The binder covered a patch of strands and neighbouring loops on a KOW domain-containing protein from Eubacteriales. The strands offered exposed aromatic and aliphatic side chains, while the loops were mostly polar. The binder was a nanobody, and residues are numbered sequentially along each chain, not by an antibody scheme. All structures and outcomes here were computed, and none came from an experiment.

Target sequence: MDIGDRVTITNYGHIDNKNVRSRDKGTIVDIVEFKGMYSICVEVDRHIKGHNGNGRGKDGHCVWVSPKTLALEVKKDNKKKRYE

Starting nanobody: QVQLVESGGGLVQAGGSLRLSCAASGFTSSILFAYWYRQAPGKEREWVAAIAMYSPLTEYADSVKGRFTISRDNAKNTVYLQMNSLKPEDTAVYYCYVYSRGGYWGQGTQVTVSA

This is the structural model for those sequences.
């Protein structure tokens, strides 16, 4: 998982935000690892009364989660971008 | 201003229990991780436990696994260490360490376990 990846929330019961739902979609805006711990900041597409991801995302849209709560969306073919 | 205040230390007999608290205030960024460390006289500071503030991820040093439990209350911006089945070798100053955009140490709380 990398910053910029599109993700779907799959296990919102472990997320400290009451407005996030298991089918919400978002973008990874930060990945933090320190001394054996890790967390991922997702900017969710809809407003969730969240935070701004420590300045990395849109205010009200961000939530810190573990990687286990996320499914990567299948990447589409980028050949069109290369020839346009 | 950023402040970390540990509490809950004291003198306890072997086999007893203590609960440490680390209350954080003045942070403008999310606290992402919290750690307990301890330092016995004449020894290096050693890691004891870690918790992610926004997931169920916890880790423990082998010497405390099964006896100590790290937990958090995000509404109070507070981290706890429940210490059960205490042994004389658990005697140390216990330090809270939190990671936000950088790392911050508390000033420590003394735990003394008598035989």
């Amino acid at each position: 998982m990398d910053i910029g990846d599109r993700v779907t929330i799959t296990n919102y019961g472990h997320i400290d935000n009451k407005n996030v739902r298991s089918r919400d979609k978002g973008t990874i805006v930060d990945i933090v690892e320190f001394k054996g711990m890790y967390s991922i900041c997702v900017e969710v597409d809809r407003h969730i009364k969240g935070h701004n991801g420590n300045g990395r995302g849109k205010d009200g849209h961000c939530v810190w989660v573990s990687p286990k709560t996320l499914a990567l969306e299948v990447k589409k073919d980028n050949k069109k971008k290369r020839y346009e | 201003q950023v402040q970390l205040v540990e509490s809950g230390g004291g003198l306890v007999q072997a086999g007893g229990s203590l609960r440490l608290s680390c209350a954080a205030s003045g942070f403008t960024s999310s606290i992402l991780f919290a750690y307990w460390y301890r330092q016995a006289p004449g020894k290096e500071r050693e890691w004891v436990a870690a918790i992610a503030m926004y997931s169920p991820l916890t880790e423990y040093a082998d010497s405390v696994k099964g006896r100590f439990t790290i937990s958090r209350d995000n509404a109070k911006n507070t981290v706890y260490l429940q210490m059960n089945s205490l042994k004389p070798e658990d005697t140390a100053v216990y330090y809270c360490y939190v990671y936000s955009r950088g790392g911050y140490w508390g000033q420590g709380t003394q735990v003394t376990v008598s035989a």

Each variant was compared with the parent sequence, meaning the best design up to that point.

The mutation L32->Q changed a CDR1 leucine that rested against target V32 and W64. With it, the nanobody likely ranked far below the parent sequence as a binder. No reliable complex emerged, so new contacts could not be read, but a polar amide probably suited these hydrophobic neighbours poorly.

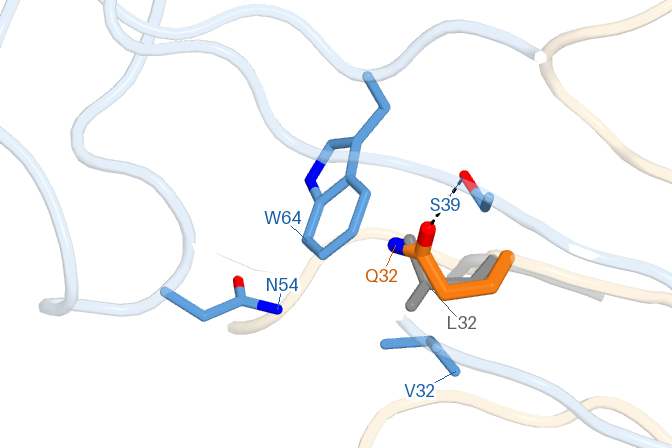
L32->Q near target V32, S39, N54 and W64, with the old side chain gray, the new one orange and target residues blue. Throughout, dashed lines are the polar contacts of just the one model drawn; the discussion ignores those that don't recur across predictions.

A52->F and Y99->V were made together. A52 in CDR2 only grazed target M37 and Y38, while Y99 in CDR3 lay against target V32 and F34. The variant was predicted to hold the target far less firmly and could not be placed on it with confidence. Crowding at position 52, lost aromatic packing at 99, or both could have been responsible.

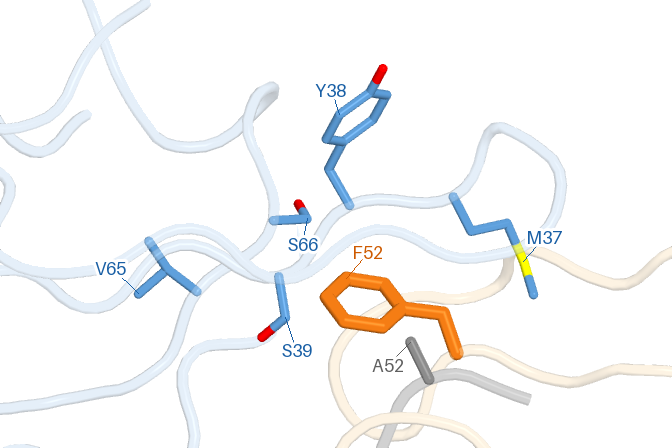
A52->F near target M37, Y38, S39, V65 and S66.

S30->H replaced a CDR1 serine that touched and hydrogen-bonded to target W64 and made a backbone hydrogen bond to target N54. The prediction placed this variant above the parent sequence, and it was carried forward. H30 kept the backbone bond, added a side-chain bond to target N54 and packed against target H51 and N54. Fuller contact with this loop apparently outweighed the loss of binder S55 and L57 packing against target S66 and Y38, respectively.

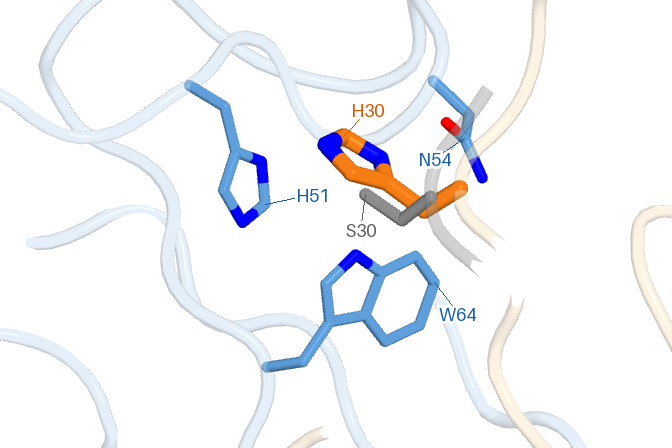
S30->H near target H51, N54 and W64.

F33->E was paired with Y54->R. F33 in CDR1 sat among target V32, F34, M37, Y38 and S39, and Y54 in CDR2 leaned on target D16 and W64. The binder was expected to bind far less tightly, and its position on the target was uncertain. Trading aromatic rings for charges probably disrupted hydrophobic packing, though neither mutation was tested alone.

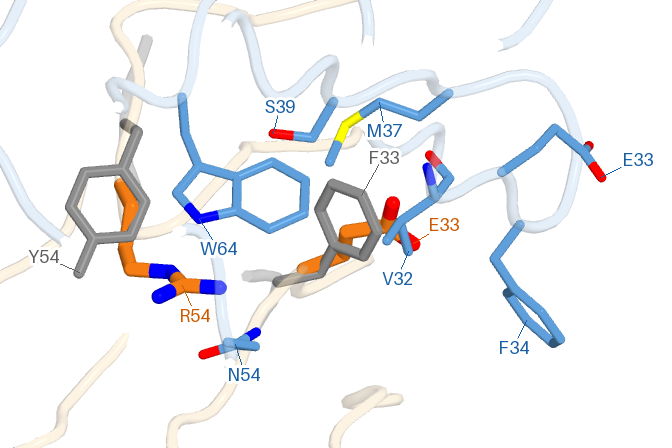
F33->E and Y54->R near target V32, F34, M37, S39 and W64.

H30->E and R101->N changed the histidine beside target H51 and N54, and a CDR3 arginine that bonded to the target N54 backbone near the like-charged target R56. This variant likely ranked below the parent sequence. E30 kept the packing and backbone bond and touched target W64, and binder L57 regained target Y38. However, position 30 lost its side-chain bond to target N54, and N101 found no lasting partner. Either loss may have loosened the grip on that loop.

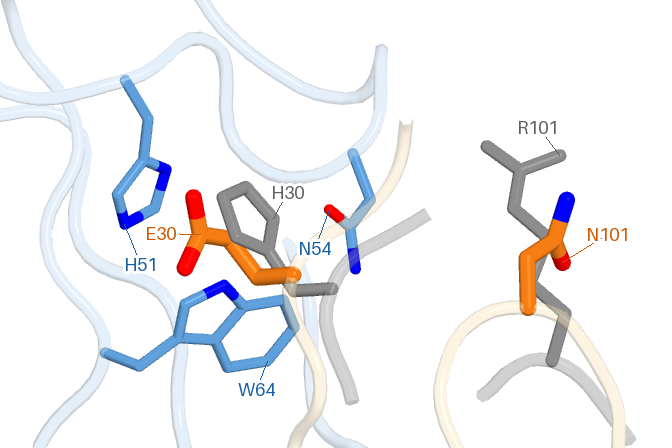
H30->E and R101->N near target H51, N54 and W64.

F33->I and Y97->Q altered the phenylalanine in the hydrophobic patch and a CDR3 tyrosine lying against target F34 and K35. As modelled, the binder held the target less firmly. I33 reached only target F34 and M37. Q97 still touched target F34, and binder Q97, Y35 and Y37 all gained hydrogen bonds to target K35. These bonds seemingly did not make up for the reduced aromatic packing.

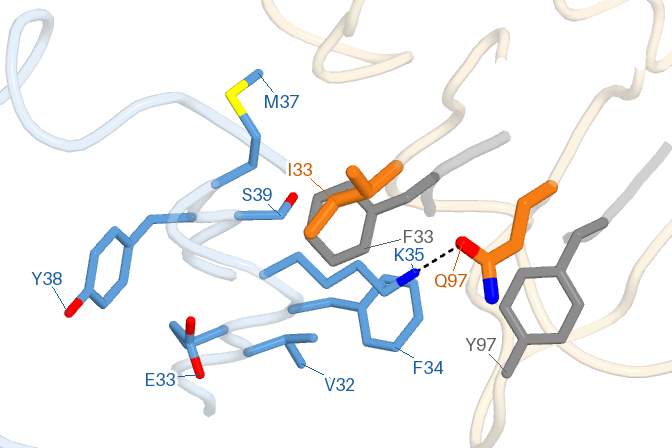
F33->I and Y97->Q near target V32, F34, K35, M37, Y38 and S39.

H30->P removed the histidine that packed against target H51 and bonded to target N54. The computed result fell far below the parent sequence. P30 touched only target W64, although binder S55 regained target S66. Proline has no backbone NH or polar side chain and restricts loop shape, which plausibly explained the lost hydrogen bonds.

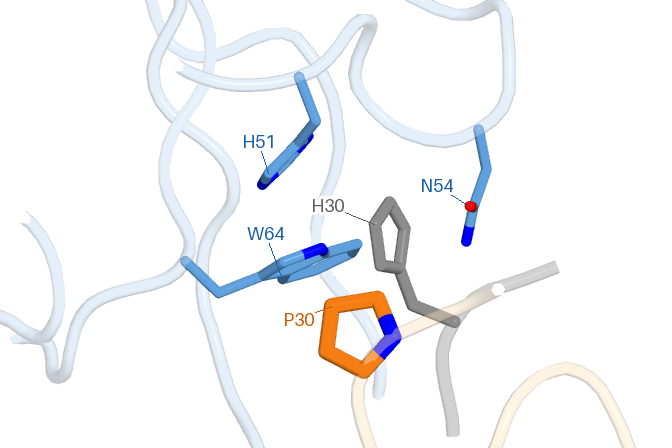
H30->P near target H51, N54 and W64.

S29->A trimmed a CDR1 serine that only brushed target N54. The binder was expected to bind about as tightly, and the parent sequence was kept. Alanine made the same marginal contact, suggesting that the hydroxyl contributed little.

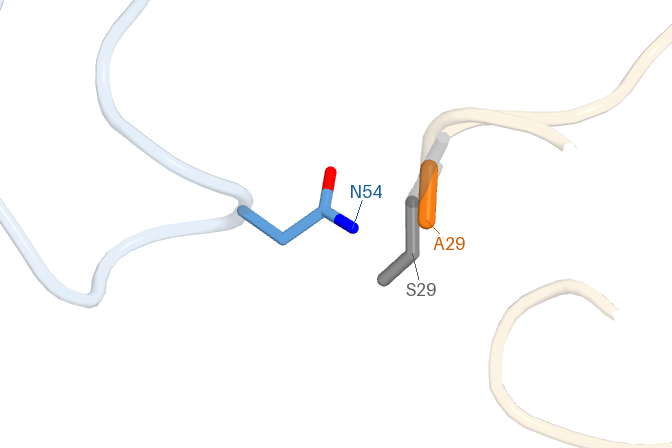
S29->A near target N54.

S55->H and L57->V both lay in CDR2, where S55 had faint contact with target H14 and S66, and L57 rested on target M37. The variant likely ranked above the parent sequence, and both mutations were carried forward. H55 hydrogen-bonded to target S39 and the Y38 backbone and packed against target V65 and S66, while V57 still touched target M37. The histidine's added contacts offered a plausible reason, but the two mutations were never separated.

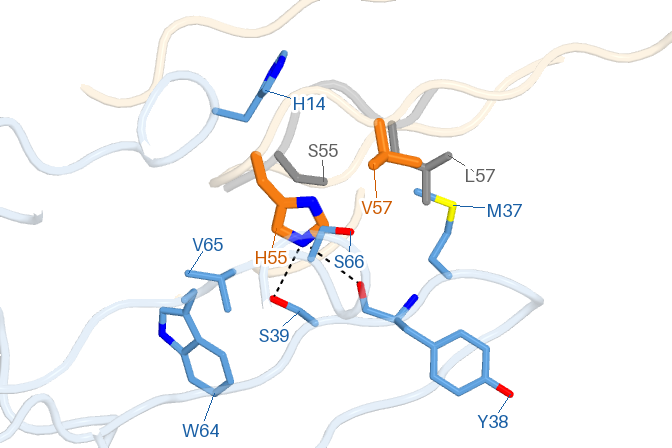
S55->H and L57->V near target H14, M37, Y38, S39, V65 and S66.

S29->Q and R101->Y changed the serine at the fringe of target N54 and the arginine bonded to that residue's backbone. The binder was predicted to hold the target about as firmly, and neither mutation was retained. Q29 packed against target N54, while Y101 bonded to target D30 and N54 and lay against target V32 and R56. Binder N74 lost its bond to target D16, so gains and losses may have cancelled.

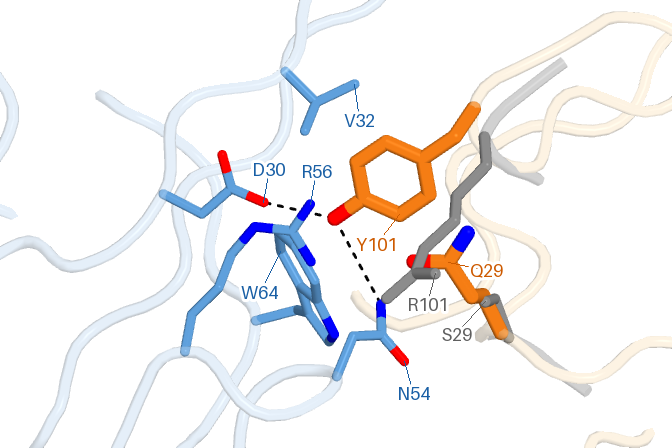
S29->Q and R101->Y near target D30, V32, N54, R56 and W64.

F33->S removed the ring that spanned target V32, F34, M37, Y38 and S39. The prediction put it far below the parent sequence. Serine touched only target M37, and binder A50, H55 and Y97 also lost contacts. The ring therefore seemed both to cover the patch and to keep the surrounding residues seated.

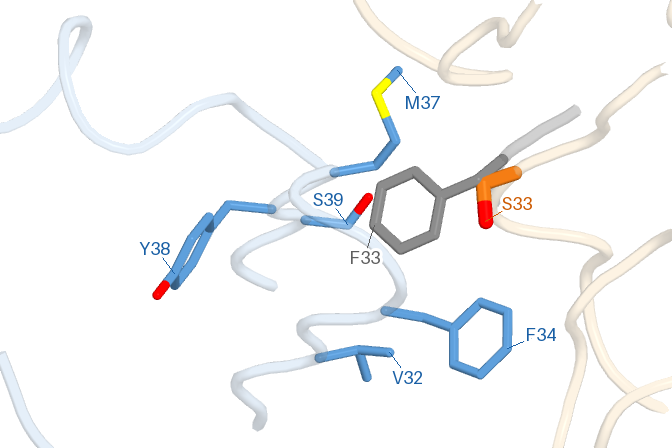
F33->S near target V32, F34, M37, Y38 and S39.

F33->L changed that same ring alongside Y35->R, which replaced a CDR1 tyrosine that bonded to the target F34 backbone and packed against target F34, K35 and M37. The binder was expected to bind less tightly. L33 retained only target V32, and R35 only target F34. Binder S29 and W47 gained packing, but binder H30, H55 and N74 lost hydrogen bonds, suggesting that the interface had shifted into a poorer fit.

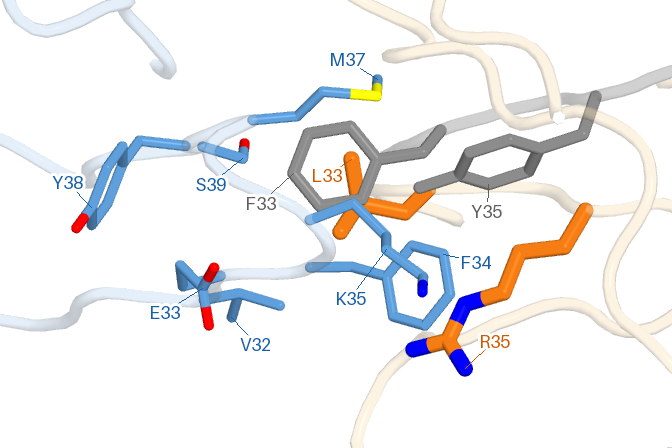
F33->L and Y35->R near target V32, F34, K35, M37, Y38 and S39.

F33->W enlarged the ring lying among target V32, F34, M37, Y38 and S39. This variant likely ranked far below the parent sequence. W33 touched target M37 and Y38 and bonded to target S39, but no longer reached target V32 or F34. Binder H55 lost its bond to the target Y38 backbone, and binder V57 left target M37. The site apparently favored the size and shape of phenylalanine, so aromatic character alone was not enough.

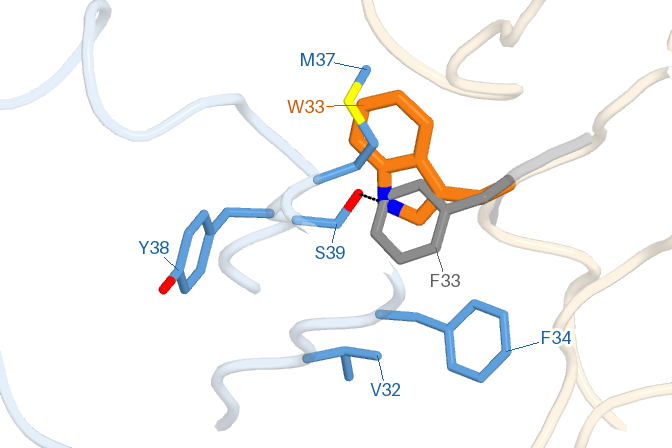
F33->W near target V32, F34, M37, Y38 and S39.

Y35->E replaced the tyrosine that bonded to the target F34 backbone and lay against target F34, K35 and M37. The modelled binder held the target far less firmly. E35 still touched target F34 and formed a salt bridge with target K35, to which binder Y37 also bonded. However, the backbone bond and the contact with target M37 disappeared, and binder F33, A50 and Y97 lost some packing. A charge pair was probably poor compensation for what the tyrosine supplied.

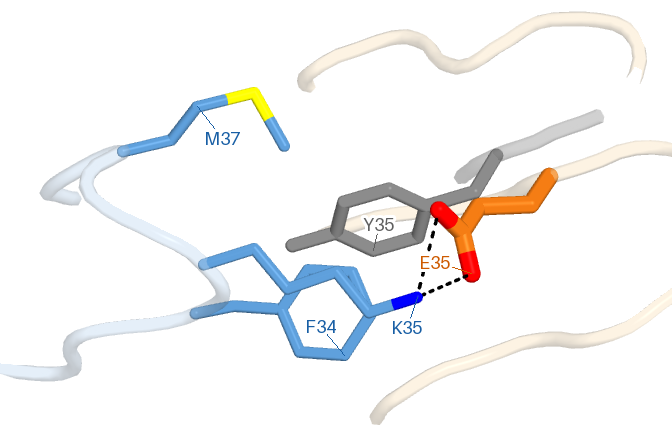
Y35->E near target F34, K35 and M37.

H30->P was tried on the updated parent sequence, where the histidine packed against target H51, N54 and W64 and bonded to the latter two. The prediction placed it far below the parent sequence. P30 merely rested against target N54, consistent with this position depending on hydrogen bonds.

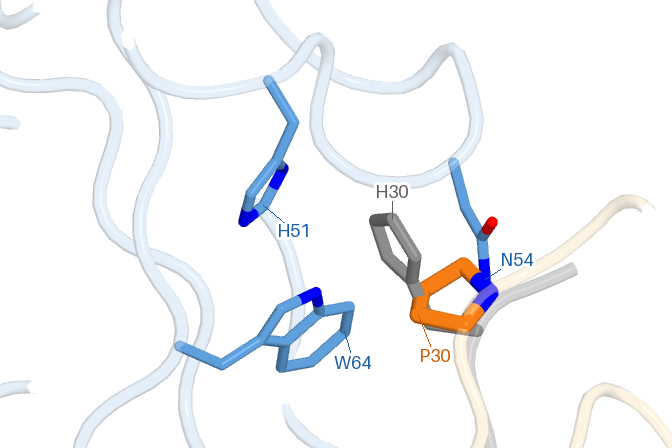
H30->P beside target H51, N54 and W64.

P56->D changed a CDR2 proline that lay against target H14. The binder was expected to bind more tightly, and the mutation was carried forward. D56 still touched target H14, while framework R72 of the binder gained a salt bridge with target D16 and binder H55 lost its bond to target S39. The local contact did not explain the gain, but removing proline may have let the loop and nearby framework settle differently.

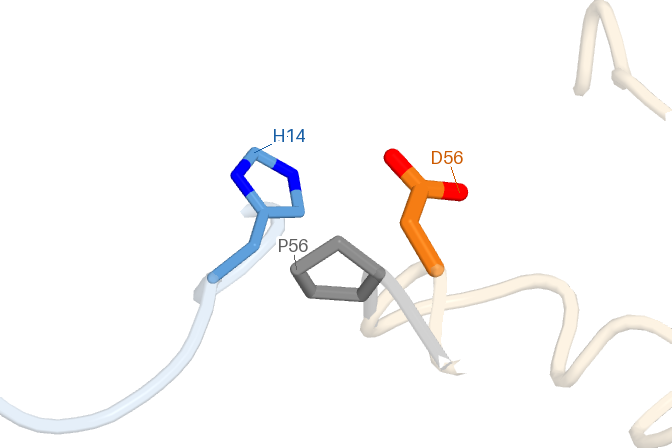
P56->D near target H14.

H30->E, this time alone, replaced the histidine that packed against target H51 and N54 and bonded to target N54 and W64. The variant likely ranked far below the parent sequence. E30 kept the packing and backbone bond and bonded to target H51 and W64, but lost the side-chain bond to target N54. Such similar contacts hardly explained so large a drop, although partly burying a negative charge may have been costly.

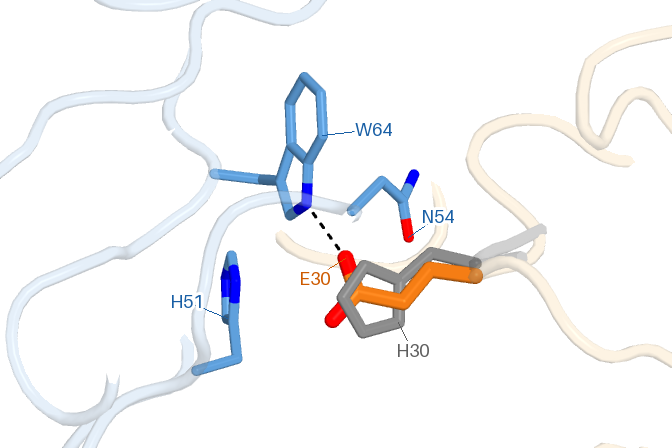
H30->E near target H51, N54 and W64.

The best design carried S30->H, S55->H, P56->D and L57->V. It was predicted to bind far better than the starting nanobody, with a confidently modelled interface.

Final nanobody: QVQLVESGGGLVQAGGSLRLSCAASGFTSHILFAYWYRQAPGKEREWVAAIAMYHDVTEYADSVKGRFTISRDNAKNTVYLQMNSLKPEDTAVYYCYVYSRGGYWGQGTQVTVSA

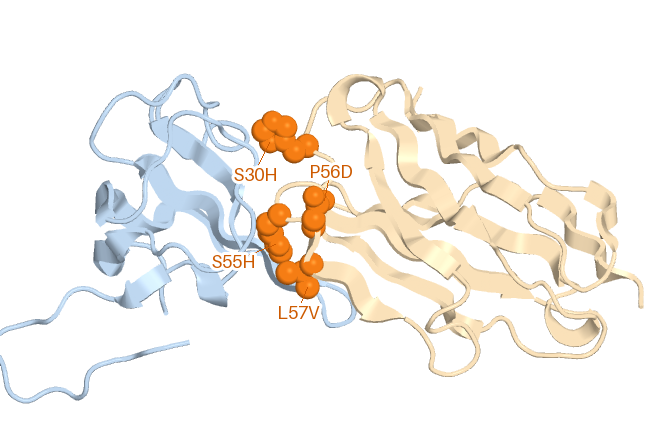
The whole final complex, with the target pale blue, the binder pale orange and side chains that differ from the start as orange spheres.

Overall, the predictions favored a closely fitted hydrophobic centre over target V32, F34, M37 and W64, supplied by binder leucine at 32, phenylalanine at 33 and tyrosine at 35. Binder Y54, Y97 and Y99 flanked this centre and seemed worth keeping, although each was changed only alongside another mutation. Around it, the predictions favored histidine at binder position 30 to engage target H51 and N54, histidine at 55 together with valine at 57, and aspartate over proline at 56. Binder position 29 tolerated change, and 101 accepted tyrosine when paired with Q29. The changes to avoid were polar or charged replacements in the centre, a smaller or larger side chain at 33, and proline or glutamate at 30. New hydrogen bonds and salt bridges did not rescue predicted binding when central packing was lost.